The target is an MmcQ/YjbR family DNA-binding protein from Prevotella.

Target sequence: MNIEDFRNHCLSLKEVSEEMHFDKSKNDYDHNILVFSIGNKWFCLVNIEVFYCCILKSSPDVSADLQAEYDAVRPAYHMNHRHWISVFFNQDMPDSHIIEHVDEAYHRVLSSLPKYECHKLV

Starting nanobody, numbered sequentially rather than by an antibody scheme: QLQLVESGGGLVQAGGSLRLSCTASGSTYVMGWFRQGPGKEREFVAYIFWDDGNAYYADSVKGRFTISRDNAKNTLYLQMNSLKSEDTAVYYCAASRREHVLAVVWGKGTRVTVSS

Computed backbone of the complex, before any changes:
Amino acid sequence: MNIEDFRNHCLSLKEVSEEMHFDKSKNDYDHNILVFSIGNKWFCLVNIEVFYCCILKSSPDVSADLQAEYDAVRPAYHMNHRHWISVFFNQDMPDSHIIEHVDEAYHRVLSSLPKYECHKLV
Amino acid sequence: QLQLVESGGGLVQAGGSLRLSCTASGSTYVMGWFRQGPGKEREFVAYIFWDDGNAYYADSVKGRFTISRDNAKNTLYLQMNSLKSEDTAVYYCAASRREHVLAVVWGKGTRVTVSS
């Protein structure tokens, strides 16, 4: 799976938007970070020049279980790591499972949207 | 600011060996090697987690390349054995810090040319 396959999958999910959220940062290193969101809430982050991991929205129990099961899954230290995970590609988690957890991150954020935001999806 | 300095590139005959080095100016969480061949996109070669030394490789280099680290020197290595003409590329060191895993710092690159 390459960055274009990954990006296309995220954009195939209903009402997903993408943004280079840090493109105006004074830190040049942030300029390649692409954020996928629904209803102004983030669910996935990736670096488009260095496709080696993604950051996914999670939950405390899922985060703990995945980190115990996969070396590929590590804390997202710059996020609330009980609710966010780092998932590294080309390791012990198959691409199909990574995509399943992208979809779970999307649905977790979708279920947390205010009713006003949910009307946009109907 | 984190800085990466690469060395060890050069001209080598097919079947030969070469070792690349990359010294970091500060703490890192993940370090790795990427390469860009003529007319190709930059591709993943290998990366290593700095704290536990777990290493991962692209399929194209498994069994031929070894990534390693020396914590005392803050230096990343790539031992390249059984080199092929398709390994010809500019090799880039990359690193991220724990607090910003997606904020990647690049070295300037070192050229490896494999002649037949």

All structures and binding changes here are computed predictions, with nothing measured at the bench.

## Round 1: positions 54 and 101

The binder takes two swaps, N to E at position 54 and V to T at position 101, and predicted binding is reduced. E54 gains a salt bridge with target R74 but sits near the like charge of target D71. T101 keeps valine's contacts with target Y52 and F88 but loses its packing against C53 and I55. Either repulsion or lost hydrophobic contact could be responsible. The starting design remains the parent.

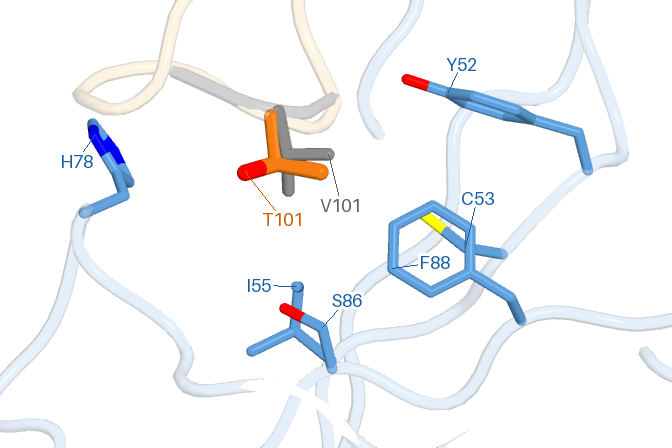
V to T at position 101 near target Y52, C53, I55 and F88, with the old side chain gray, the new one orange and target residues blue. Each close-up shows one of several predicted models, with close polar atoms joined by dashes; only those that persist from model to model count as bonds in the text.

## Round 2: positions 98 and 102

Swapping R to K at position 98 and L to K at position 102 scores far below the parent, and both are dropped. In the parent, R98 hydrogen-bonds to target Y77, and L102 fills a largely hydrophobic pocket lined by target I33, L45, V46, C53 and I55. The variant cannot be placed reliably, so the cost of burying a charge there is only a likely explanation.

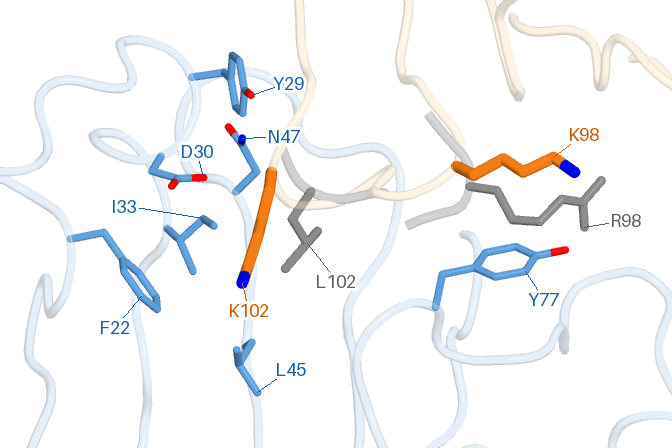
L to K at position 102 and R to K at position 98, with target I33, L45, N47 and Y77.

## Round 3: positions 49 and 104

With F to L at position 49 and V to I at position 104, predicted binding is improved. L49 still lies against target R74 and F88 and now reaches Q91, while I104 covers target V50 and Y52 as valine did. Binder G32 and F34 gain contacts with target Y52, although binder Y47 leaves F88 and Y56 leaves Q91. The pair may seat the binder more snugly around Y52. This variant becomes the parent.

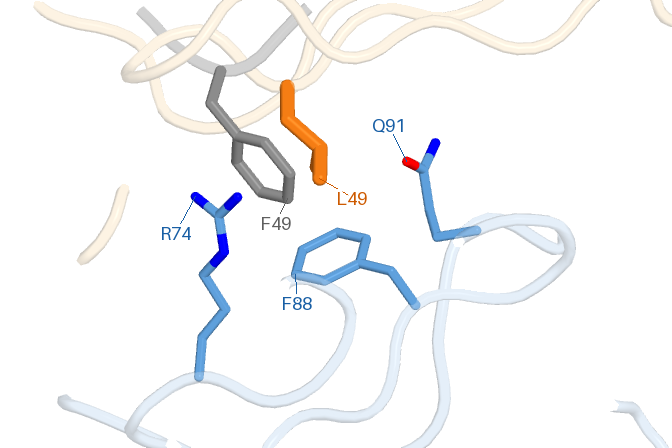
F to L at position 49, with target R74, F88 and Q91.

## Round 4: positions 55 and 97

A to S at position 55 with R to T at position 97 is predicted to strengthen binding, and both carry forward. Residue 55 only grazes target Q91 before and after, and neither residue at 97 has a stable partner. Binder H100 even loses a hydrogen bond to target D30. The contacts do not explain the gain.

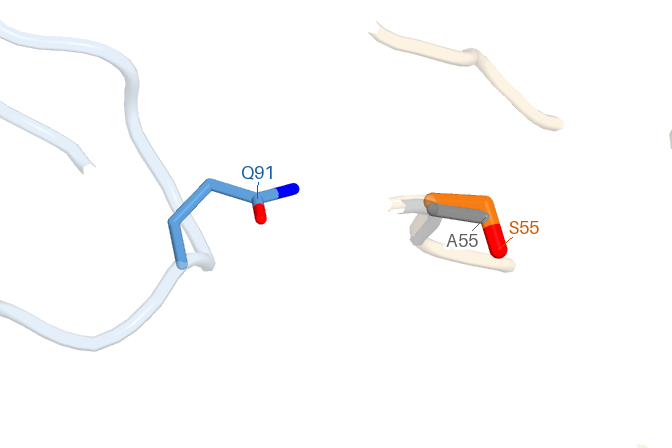
A to S at position 55, beside target Q91.

## Round 5: positions 29, 98 and 100

The swaps are Y to K at position 29, R to P at position 98 and H to N at position 100. The variant scores above the parent and replaces it. Binder K29 keeps contact with target Y77 but not F88, and P98 gives up arginine's hydrogen bond to Y77. In return, N100 settles against target H78, and binder E99 forms a backbone-to-backbone hydrogen bond with it. Binder T97 and V101 also reach target Y29 and Y77, respectively. A better-fitting loop shape is plausible, though no single swap can take the credit.

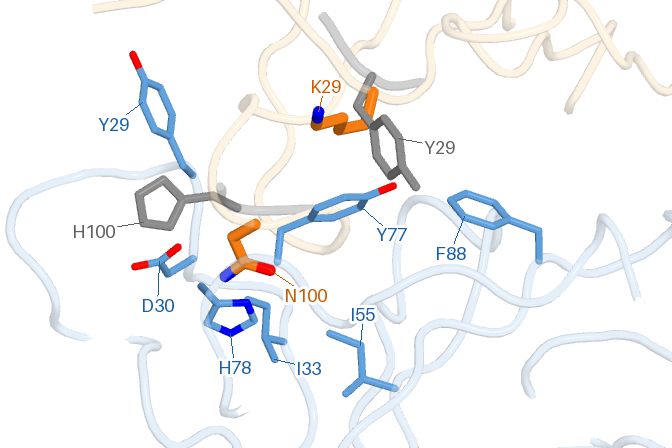
Y to K at position 29 and H to N at position 100, with target Y77, H78 and F88.

## Round 6: positions 50 and 104

After W to S at position 50 and I to V at position 104, predicted binding is greatly reduced. The shorter V104 holds target V50 and its backbone bond to target Y29 but no longer reaches Y52. Neither residue at binder position 50 steadily touches the target, so any effect there is probably indirect. The parent stays.

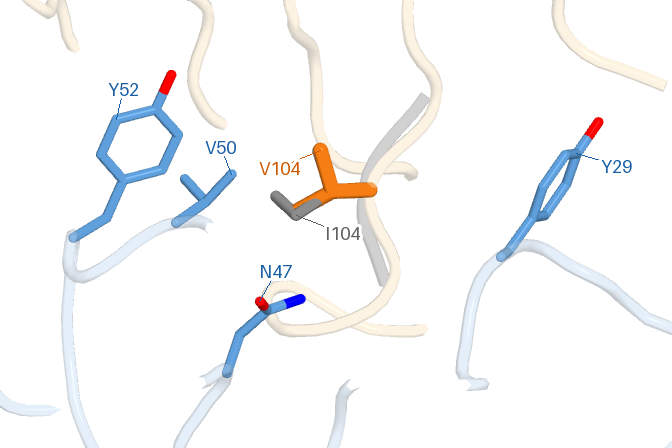
I to V at position 104, with target Y29, N47, V50 and Y52.

## Round 7: positions 51 and 102

D to Y at position 51 plus L to D at position 102 scores far below the parent and is discarded. No dependable pose emerges. The swaps remove the charge that pairs with target R74 and put a carboxylate where leucine meets target I33, L45 and I55. Either could hurt, and the second echoes the lysine of round 2.

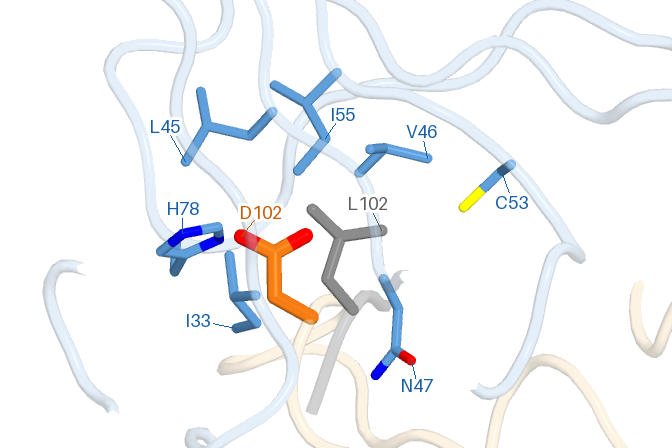
L to D at position 102, overlaid on the parent's pose, with target I33, L45, V46, C53 and I55.

## Round 8: positions 56, 97 and 104

Together, Y to T at position 56, T to F at position 97 and I to L at position 104 are predicted to weaken binding sharply. T56 trades packing on target N90 for a hydrogen bond to Q91, and F97 stays against target Y29. L104 loses the backbone bond to that tyrosine, while binder G32 and F34 let go of target Y52. These losses may outweigh the new contacts. None of the swaps is kept.

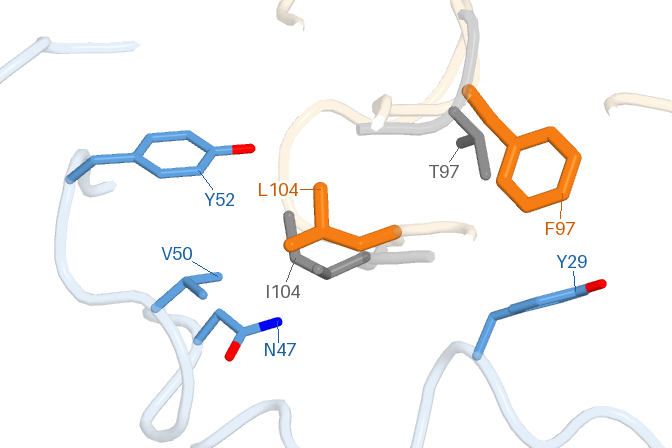
I to L at position 104 and T to F at position 97, with target Y29, V50 and Y52.

## Round 9: positions 29 and 47

The variant with K to L at position 29 and Y to R at position 47 scores far below the parent, which stands. L29 touches target F88 instead of Y77. R47 keeps target Y52 and bonds to the backbone of F89 and N90, but lacks tyrosine's packing and hydrogen bond with Q91. The new contacts seem to be poor substitutes.

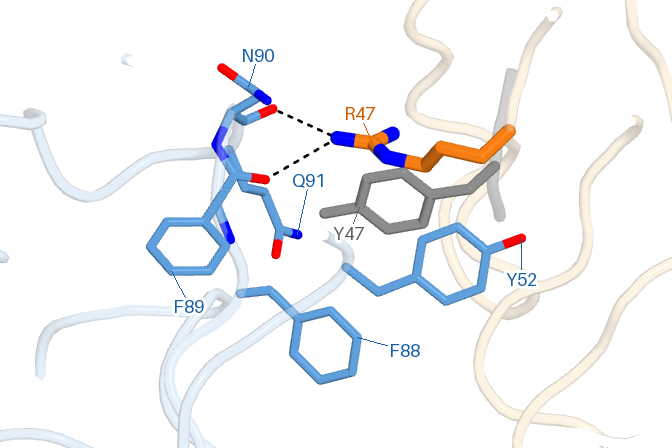
Y to R at position 47, with target Y52, F89, N90 and Q91.

## Round 10: positions 51 and 55

D to Q at position 51 and S to H at position 55 leave predicted binding essentially unchanged, and the parent is retained. Q51 loses the salt bridge with target R74, while H55 gains a backbone hydrogen bond with target Q91. Either the changes offset each other or that salt bridge contributes little.

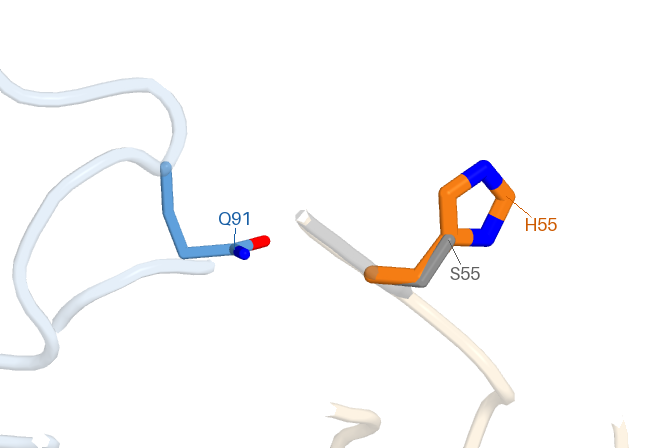
S to H at position 55, beside target Q91.

## Round 11: positions 30, 31 and 56

This round combines V to M at position 30, M to I at position 31 and Y to Q at position 56. Predicted binding is much reduced. M30 loses valine's contact with target F88, and I31 loses a faint one with target Y52, which also parts from binder G32 and F34. Q56 adds contacts at target N90 and Q91, apparently too little to compensate. The swaps are dropped.

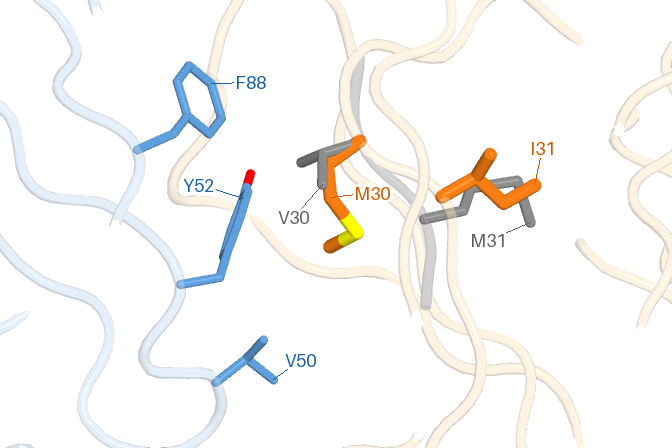
V to M at position 30 and M to I at position 31, with target V50, Y52 and F88.

## Round 12: positions 47, 56 and 101

With Y to S at position 47, Y to H at position 56 and V to S at position 101, the design scores far below the parent and is set aside. Its pose is too uncertain to read. In the parent, Y47 engages target Y52, F89 and Q91, Y56 rests on N90, and V101 covers C53, I55, Y77 and F88. Small polar serines probably cannot replace that packing.

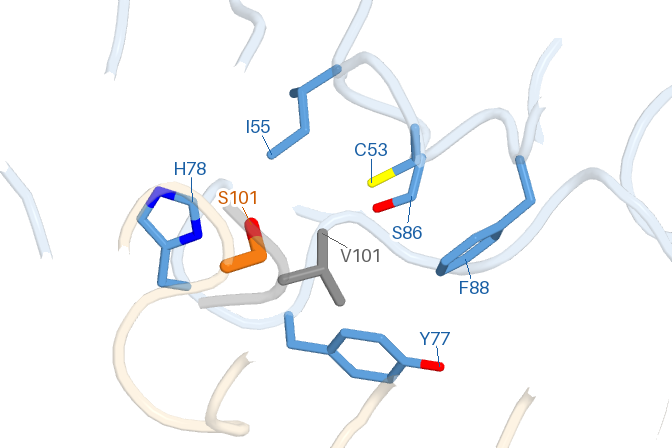
V to S at position 101, overlaid on the parent's pose, with target C53, I55, Y77 and F88.

## Round 13: positions 32 and 54

G to A at position 32 with N to Q at position 54 is predicted to weaken binding, so neither carries forward. Q54, like asparagine, only skims the target near D71 and Q91. A32 lacks glycine's backbone hydrogen bond to target Y52, and binder F34 and A94 lose that tyrosine too. The added methyl group may disturb a close fit.

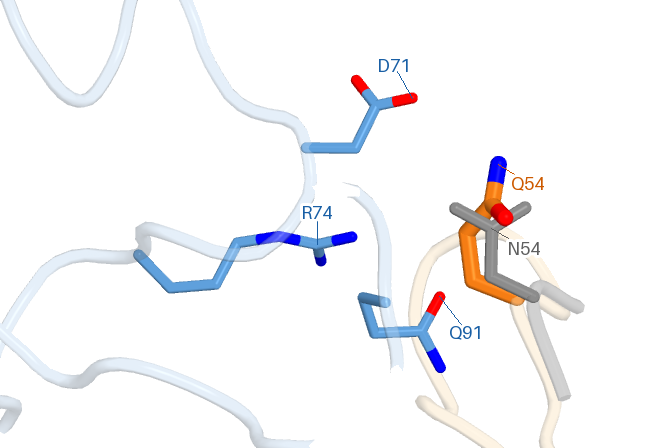
N to Q at position 54, with target D71, R74 and Q91.

## Round 14: positions 56, 94 and 98

The swaps Y to W at position 56, A to L at position 94 and P to L at position 98 score far below the parent. W56 still rests on target N90, and L98 meets target H78, but the binder shifts. The backbone bonds from binder positions 32 and 94 to target Y52 disappear, perhaps because the added bulk does not fit the old pose. The parent stays.

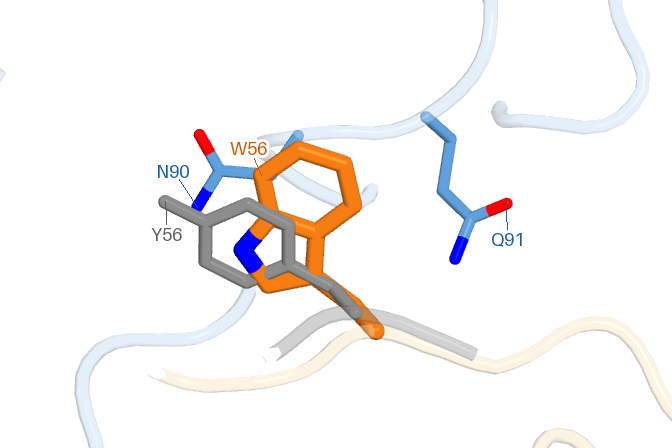
Y to W at position 56, with target N90 and Q91.

## Round 15: positions 31 and 102

For M to T at position 31 and L to F at position 102, predicted binding is strongly reduced. Residue 31 remains marginal to target Y52. F102 keeps leucine's pocket contacts and adds packing on target N47 and C54, yet binder V101 loses target I55 and binder E99 loses its bond to H78. The larger ring may push the surrounding loop out of place. Both swaps are dropped.

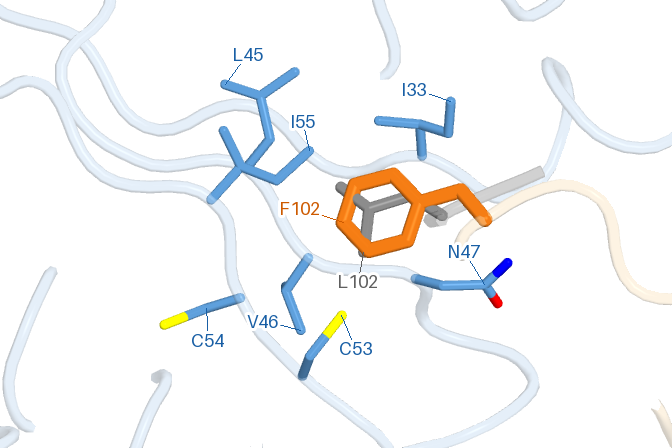
L to F at position 102, with target I33, L45, N47, C53, C54 and I55.

## Round 16: positions 29 and 104

Pairing K to L at position 29 with I to M at position 104 scores far below the parent, which is kept. L29 loses target Y77 and finds no stable replacement. M104 still covers target V50 and Y52 but lacks the backbone bond to target Y29, which also loses contacts from binder Q1 and T97. A looser hold on target Y29 and Y77 may explain the drop.

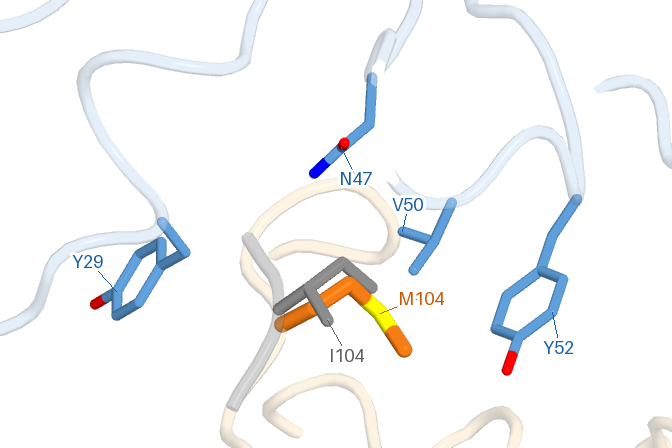
I to M at position 104, with target Y29, N47, V50 and Y52.

## Round 17: positions 98 and 100

P to F at position 98 with N to S at position 100 is predicted to weaken binding greatly. F98 only brushes target Y77, as proline does, and S100 retains little of asparagine's contact with target H78. Binder Q1 and I104 lose their hydrogen bonds to target Y29, suggesting a change in loop shape that spreads beyond the swaps. Neither is kept.

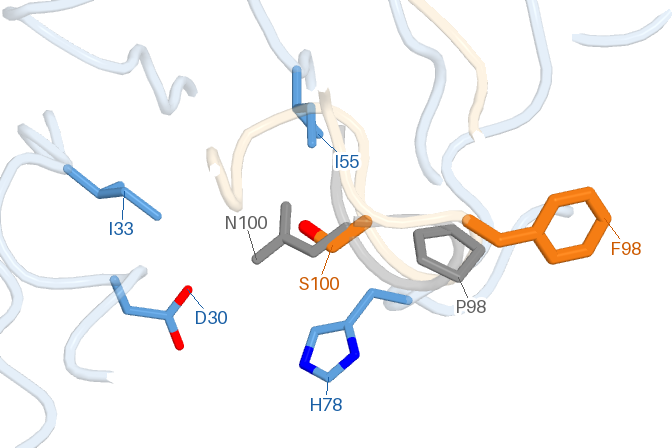
N to S at position 100 and P to F at position 98, with target D30, I33, I55 and H78.

## Round 18: positions 56 and 104

With Y to V at position 56 and I to L at position 104, predicted binding is sharply reduced, and the parent stands. V56 makes only glancing contact with target N90 and Q91, while L104 keeps isoleucine's partners. Binder G32 and F34 again lose target Y52, and binder Y47 stops packing against Q91, so the cost may lie in how the neighbors are seated.

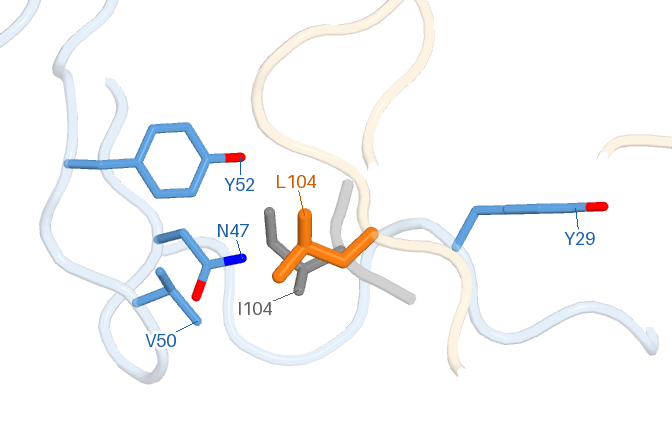
I to L at position 104, with target Y29, N47, V50 and Y52.

## The resulting design

The best design is the parent made in round 5, which scores far above the start and has a confidently predicted interface. It carries K29, L49, S55, T97, P98, N100 and I104 from rounds 3 to 5.

Final sequence: QLQLVESGGGLVQAGGSLRLSCTASGSTKVMGWFRQGPGKEREFVAYILWDDGNSYYADSVKGRFTISRDNAKNTLYLQMNSLKSEDTAVYYCAASTPENVLAIVWGKGTRVTVSS

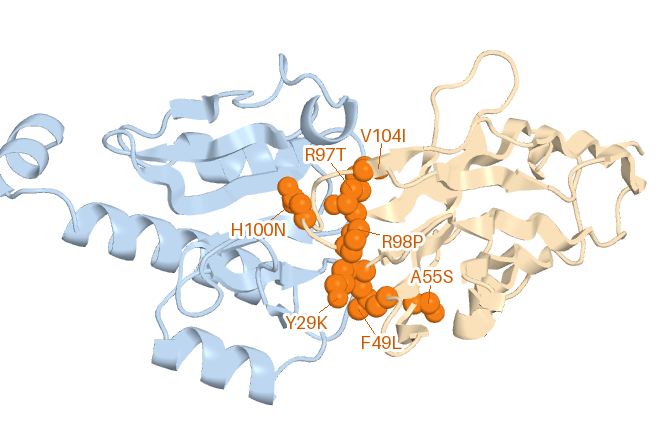
The whole final complex, with the target pale blue, the binder pale orange and side chains that differ from the start as orange spheres.

## What the target wants

The predictions favor medium-sized aliphatic side chains at the target's hydrophobic pocket: binder L102 among target I33, L45, V46, C53 and I55, with binder V101 beside it, reaching F88. They also favor a close fit around target Y52, with packing from binder V30, F34, Y47 and I104 and backbone hydrogen bonds from the small G32 and A94. Isoleucine appears best suited to position 104, since every variant replacing it with valine, leucine or methionine scores far lower.

Around this core, the favored binder has tyrosines at 47 and 56 along target F89 to Q91, leucine at 49 against F88, and lysine at 29 against Y77. Its loop carrying T97, P98 and N100 lies against target Y29 and H78. Binder D51 and D52 pair with target R74, though D51 appears replaceable by glutamine, at least alongside H55.

The predictions disfavor charge or an aromatic ring at binder position 102, polar residues at 101, extra bulk at 30, 32 or 94, and replacing the tyrosines at 47 and 56. Every round changes several residues, so these preferences are inferences. Across them, new local contacts tend not to pay when the binder loses its modelled fit around target Y52 and Y29.